A tryptophan on a loop marks one end of a site formed largely by β-strands on the target, Topoisomerase I damage affected protein 2 from Komagataella. The binder is a 64-residue minibinder that meets this site with its third strand, a loop and a helix. All structures and effects on binding described here are computed, not measured.

Target sequence: MKIEETKQINIESLPLEKDLLVEKIKSAVEDPELELGPELVKKLISEILGELTSKSSLHKFFVNVVRIQGVEGDNLNICNTSGGHWDQHKDGLLNFKVEVEGGILMVSIVWLRSQ

Starting binder sequence: SRRRRFKVELTVNGRKVPVDAEITIEDDGMIWIDLTAKTKADLEEAFSIAEAMTAYALYLYLQQ

Co-folded model of the target and the binder:
């Protein structure tokens, strides 16, 4: 498993330590009870949202996971799951690319400040 | 919970990509947006399609 941070914007405004998010991604992907699929992705999103909302009630959060499975150059299944609102002065983004057996997860964590 | 399904066509670098969409609003207020594209692509194309889908998902979220 490889976890690579590919983009960050305004990381100093993230209401928790980035390494906690990396640990959550590792835990979800390494869970022997879950295959790569919609159930794993929904659990990952729920756990990330749980951590973020526990640290800040001043933000709306948008967590997005793109699951890409199939054969490159052939029929790929691209599944995107997400939600959030954007203000470039209050909001931020953190992207991860996670390479696993059977596919790639592109994890985007977006935080939005509503006030 | 409420569930709405529909189809949309996204234009990505001049290419039209059919996308199946599902929006679920749970009783606790959680909103799920699920977009699926099945298409012939190399990984570079797949990443561009994924980015367009993420932008569209954000748009859908803001419309709820």
């Amino acid at each position: 498993m490889k976890i690579e941070e590919t983009k960050q914007i305004n990381i100093e405004s993230l209401p928790l330590e980035k390494d906690l998010l990396v640990e959550k991604i590792k835990s979800a992907v390494e869970d022997p009870e879950l295959e790569l699929g919609p159930e794993l992705v929904k659990k990952l999103i729920s756990e990330i949202l749980g951590e973020l909302t526990s640290k800040s009630s001043l933000h709306k959060f948008f967590v997005n996971v793109v699951r890409i499975q199939g054969v490159e150059g052939d029929n790929l299944n691209i599944c995107n799951t997400s939600g959030g609102h954007w203000d470039q002065h209050k909001d931020g983004l953190l992207n991860f690319k996670v390479e696993v057996e059977g596919g790639i997860l592109m994890v985007s964590i977006v935080w939005l400040r509503s006030q | 919970s409420r569930r709405r399904r529909f189809k949309v066509e996204l234009t990505v670098n001049g290419r039209k990509v059919p996308v199946d969409a599902e929006i679920t609003i749970e009783d606790d207020g959680m909103i799920w947006i699920d977009l699926t594209a099945k298409t012939k692509a190399d990984l570079e194309e797949a990443f561009s399609i994924a980015e367009a889908m993420t932008a569209y998902a954000l748009y859908l979220y803001l419309q709820q």

Judged against the starting design, the E26Y, A50L, Y61F variant has a looser predicted hold on the target. Beforehand, the binder's helix sets Ala50 against target Val66 and Tyr61 against target Gly84, while its Glu26 has no steady partner. Leucine may crowd Val66, but the variant cannot be placed reliably, and the swaps are dropped.

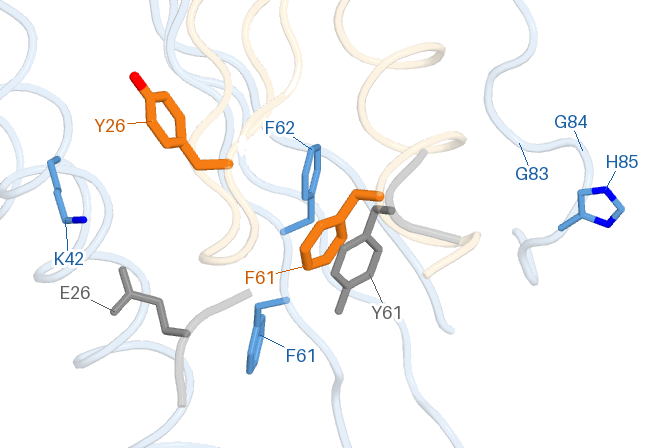
Y61F and E26Y with target Lys42, Phe62 and Gly84, showing old side chains in gray, new ones in orange and target residues in blue. Here and below, any dashes link polar atoms that lie close in one sampled model; some don't hold up in repeat predictions, and the text doesn't count them.

If D42T, Y61N and L62V are made, the binder is predicted to bind better. In its loop, Thr42 only grazes target Glu72, where aspartate rested. Near the helix end, Asn61 trades target Gly84 for Phe62 and Trp86, and Val62 reaches Trp86 where leucine had no lasting contact. Covering the tryptophan's broad ring plausibly explains the gain, and all three swaps are kept.

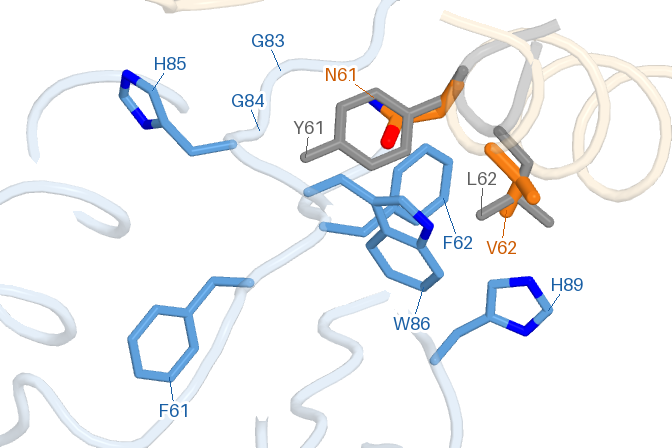
Y61N and L62V with target Phe62, Gly84 and Trp86.

Consider L35N, T39R and A46F, which together hurt predicted binding severely. In the running best, Leu35 and Thr39 pair through their backbones with target Asn80 and Leu76, and Ala46 nestles against target Ile68 and Ile78. No dependable complex emerges. A phenyl ring may not fit the alanine's space, though the trial does not isolate it.

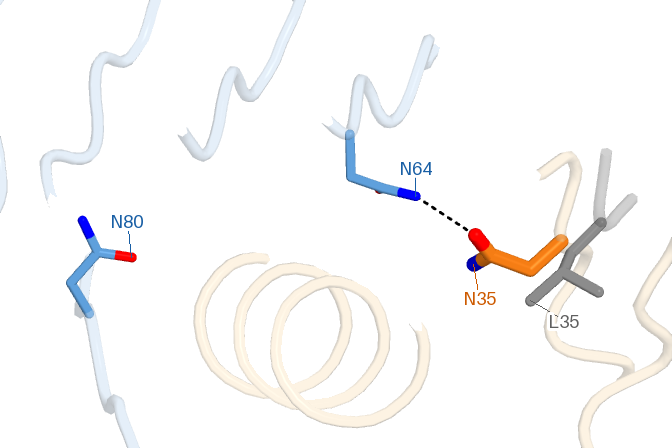
L35N with target Asn64 and Asn80.

The swap under evaluation is F47S, and the result is predicted to bind about as tightly as the running best. Binder Phe47 covers target Ile68, Ile104 and Met106, whereas serine merely brushes Met106, and binder Met30 also loses target Gly84. The ring thus appears dispensable despite its hydrophobic contacts. The swap is not adopted.

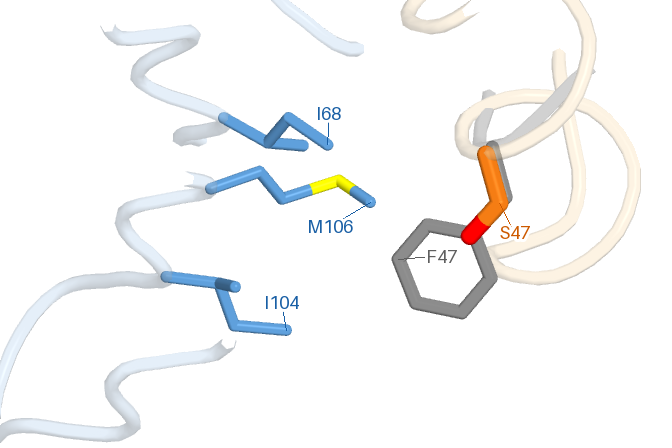
F47S with target Ile68, Ile104 and Met106.

Against the running best, the M30Y, A37V, A46M variant has a looser modelled hold. Before the swaps, binder Met30 lies against target Leu49 and Gly83 to His85, binder Ala37 pairs with the backbone of target Ile78, and binder Ala46 meets target Ile68 and Ile78. Each swap adds bulk, but without a trustworthy placement, crowding remains a guess.

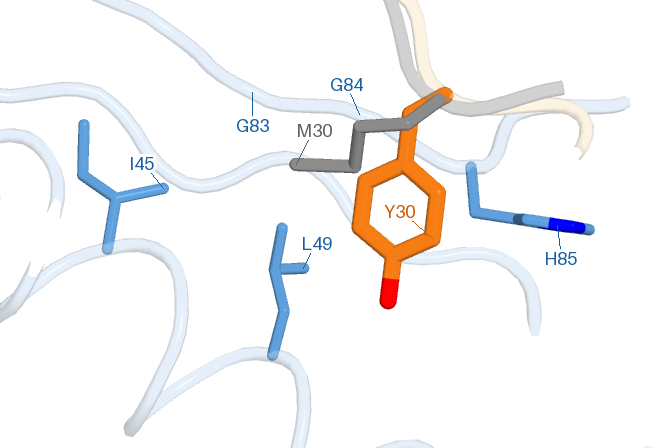
M30Y with target Leu49, Gly83, Gly84 and His85.

If A50N, M53S and L58F are made, the binder is expected to bind far worse. All three alter the helix face, where Ala50 touches target Val66, Met53 target Ile78 and Asn80, and Leu58 target Phe62 and Trp86. The variant's position is unresolved, but putting polar groups into largely nonpolar packing is a plausible cost.

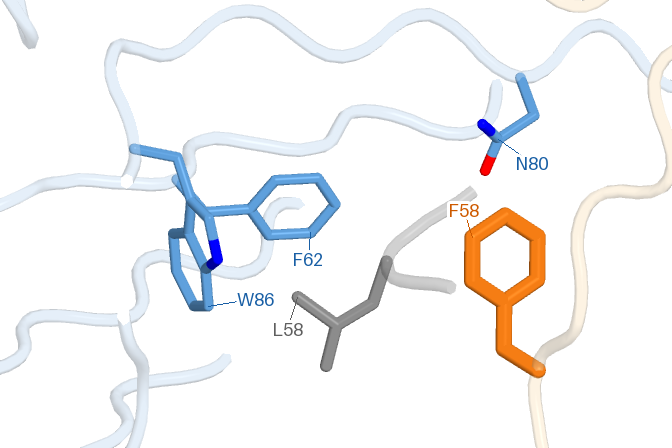
L58F, with the variant laid onto the earlier design's pose, beside target Phe62, Asn80 and Trp86.

The next trial concerns D34N, which leaves predicted binding essentially unchanged. On the binder's strand, Asp34 forms a salt bridge with target Lys42 and a hydrogen bond to target Thr81. Neutral asparagine keeps only the hydrogen bond, suggesting that the charge pair contributes little. Aspartate stays.

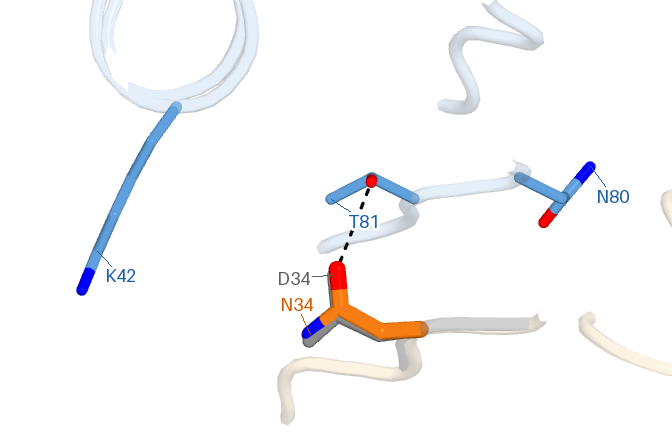
D34N with target Lys42 and Thr81.

Here I33T, A41Y and N61H are evaluated, giving a looser predicted binder than the running best. Binder Thr33 keeps its backbone pairing with target Ser82 and adds a hydrogen bond to it. Binder His61 retains target Phe62 and Trp86 while gaining Gly83 and a bond to Ser82. Binder Tyr41, however, holds the backbone of target Gly73 but releases Asp74. These contacts do not clearly explain the decline.

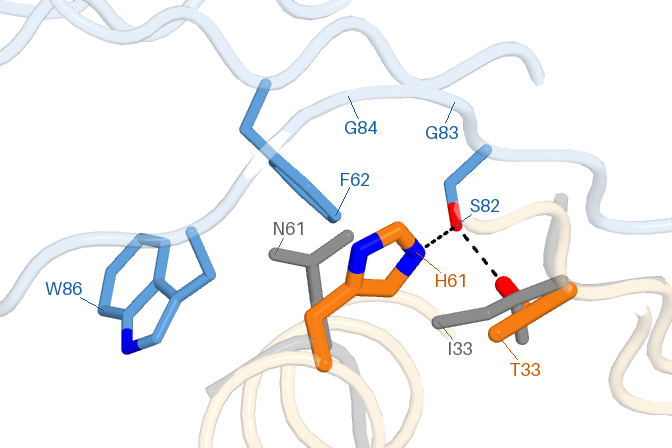
N61H and I33T with target Phe62, Ser82 and Trp86.

Compared with the running best, the D34S, A37P, T39V variant has a looser computed grip. The original strand residues bond to target Lys42 and Thr81 and to the backbones of target Ile78 and Leu76. Proline lacks the amide hydrogen used in strand pairing, so it may disrupt the link to Ile78, although no credible complex is available to check this.

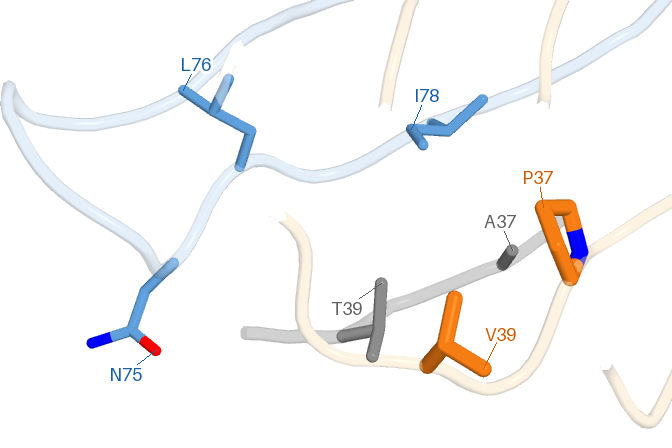
A37P and T39V with target Asn75, Leu76 and Ile78.

With T39E and A57S, the binder is predicted to bind better. Its Glu39 preserves the backbone pairing with target Leu76 and now leans on Ile78. On the helix, Ser57 hydrogen-bonds to target Asn64, Asn80 and Ser82, which alanine only skimmed, so a small hydroxyl seems suited to this polar patch. Bonds from binder Ala41 to target Asp74 and binder Thr54 to target Asn80 lapse. Either swap could be responsible, and both are carried forward.

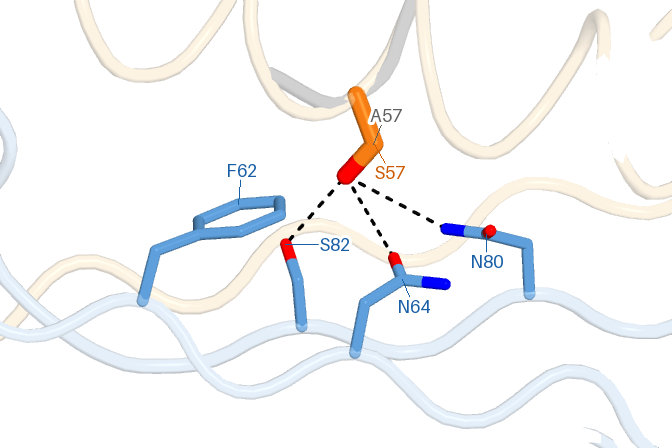
A57S with target Asn64, Asn80 and Ser82.

Now take L35M, A46G and N61F, which weaken modelled binding. Binder Met35 meets target Asn80 much as leucine does, but Gly46 all but gives up target Ile68 and Ile78. Binder Phe61 lies against target Phe62, Gly84 and His85 and cannot reproduce asparagine's hydrogen bonds to the target backbone at Gly84 and Trp86. Both it and binder Leu58 lose touch with Trp86, which may contribute.

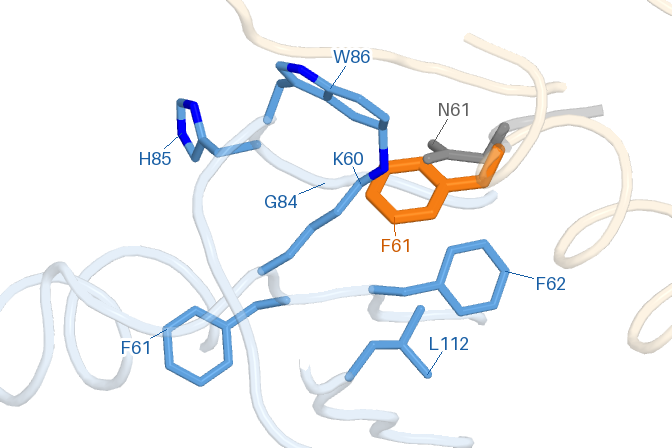
N61F with target Phe62, Gly84, His85 and Trp86.

Under evaluation are F47M, A50G and L58M, and the result is a tighter predicted binder than the running best. Binder Met47 keeps target Met106 and exchanges Ile68 and Ile104 for Lys97. Binder Gly50 only brushes target Val66 and Met106, where alanine sat, and binder Met58 retains target Phe62 and Trp86. Elsewhere, binder Ile31 and Asn61 gain target His85, and binder Thr54 replaces Ser57 in bonding to target Asn80. Smaller or more flexible side chains may let the helix settle. All three swaps are kept.

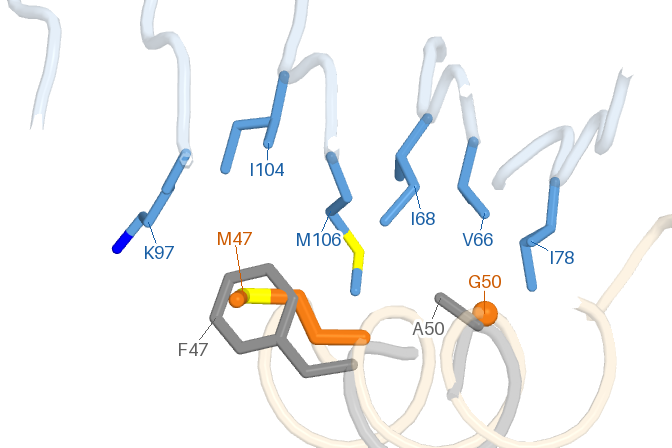
F47M and A50G with target Val66, Lys97 and Met106.

Judged against this running best, the L35H variant's predicted hold is looser. Histidine keeps leucine's backbone pairing and packing with target Asn80 and adds a hydrogen bond to it. Other contacts shift: binder Thr54 loses its bond to Asn80, binder Ser57 switches from target Asn64 to Asn80, and target His85 exchanges binder Asn61 for Gly29. The polar ring may disturb its neighbours more than its extra bond repays.

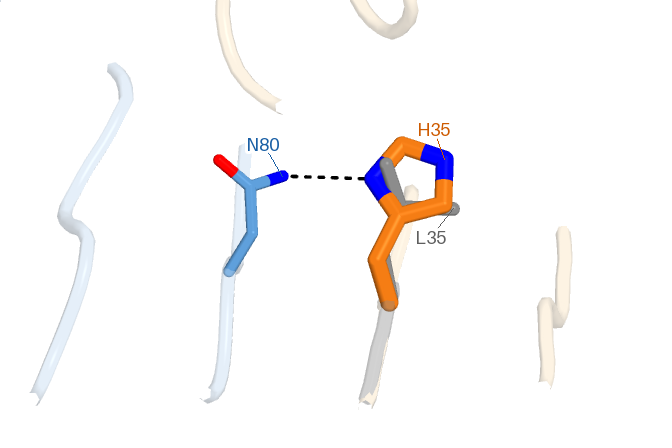
L35H with target Asn80.

If K38T is made, the binder is expected to bind about equally well. Its strand residue Lys38 rests on target Asn77, whereas threonine hydrogen-bonds to Asn77 and touches Asn75. The two arrangements appear interchangeable, and lysine remains.

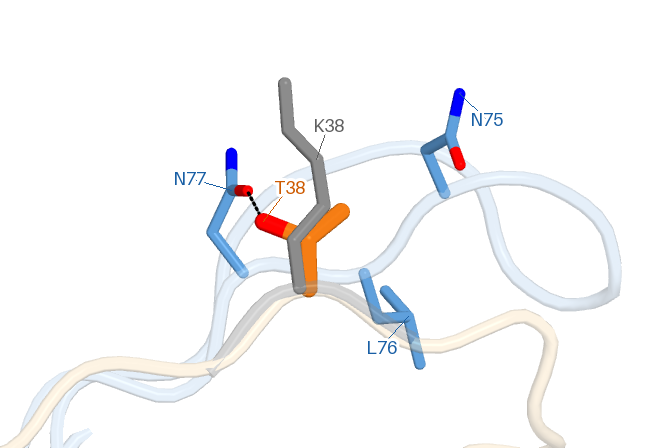
K38T with target Asn75 and Asn77.

Consider K38H, G50W and V62W, which greatly reduce predicted binding. In the running best, Lys38 meets target Asn77, Val62 meets target Trp86, and Gly50 lies just off target Val66, Ile78, Asn80 and Met106. The variant finds no convincing placement. An indole at position 50 would plausibly wedge the helix away, though the other swaps may share the blame.

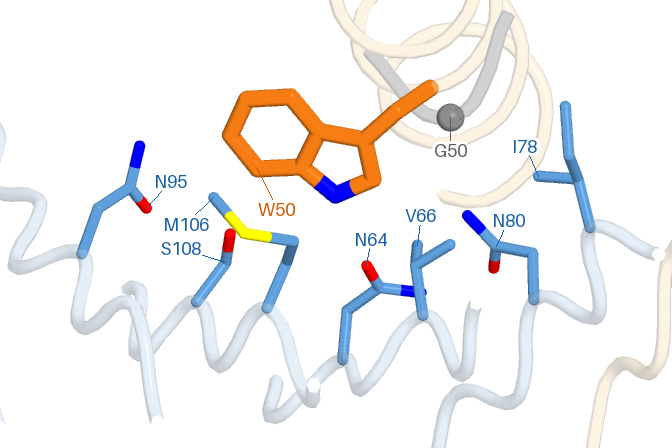
G50W with target Val66, Ile78, Asn80 and Met106.

The swap being evaluated is A55E, and it gives a tighter predicted binder than the running best. On the binder's helix, Ala55 makes no steady contact, while glutamate just reaches target Lys90. Binder Ser57 loses its bond to target Asn64. Attraction between opposite charges may help, but so faint a contact does not establish the cause. The swap is kept.

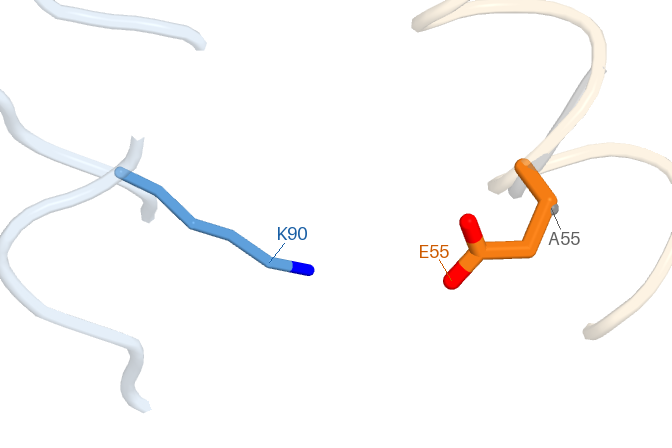
A55E with target Lys90.

The best design overall carries T39E, D42T, F47M, A50G, A55E, A57S, L58M, Y61N and L62V, and is predicted to bind far better than the start, with a confidently modelled interface.

Final binder sequence: SRRRRFKVELTVNGRKVPVDAEITIEDDGMIWIDLTAKEKATLEEAMSIGEAMTEYSMYLNVQQ

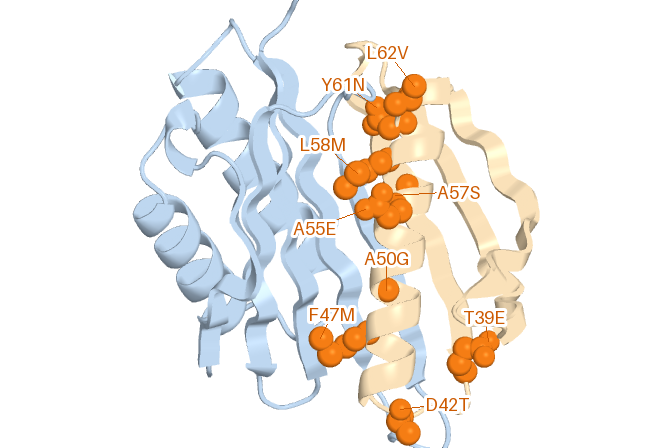
The whole final complex, with the target in pale blue, the binder in pale orange and side chains that differ from the start as orange spheres.

The predictions favor a binder that extends the target's sheet, pairing its backbone at positions 31, 33, 35, 37 and 39 with target Gly84, Ser82, Asn80, Ile78 and Leu76. Binder Met30 and Trp32 add hydrophobic cover over target Leu49 and Ile45. On this strand, leucine is preferred to histidine at 35, while the charges at 34 and 38 appear optional.

On the binder's helix, the favored combination has alanine at 46 and glycine at 50, flanked by nonpolar Leu43, Met47, Ile49 and Met53, and small hydroxyl side chains at 54 and 57 facing target Asn64, Asn80 and Ser82. Binder Met58, Asn61 and Val62 gather around target Trp86, with the asparagine bonding to that loop's backbone, and binder Glu55 lies near target Lys90. Although the evidence comes from combined swaps, the predictions argue against bulk at 46 or 50, an aromatic ring at 61, and proline in the pairing strand.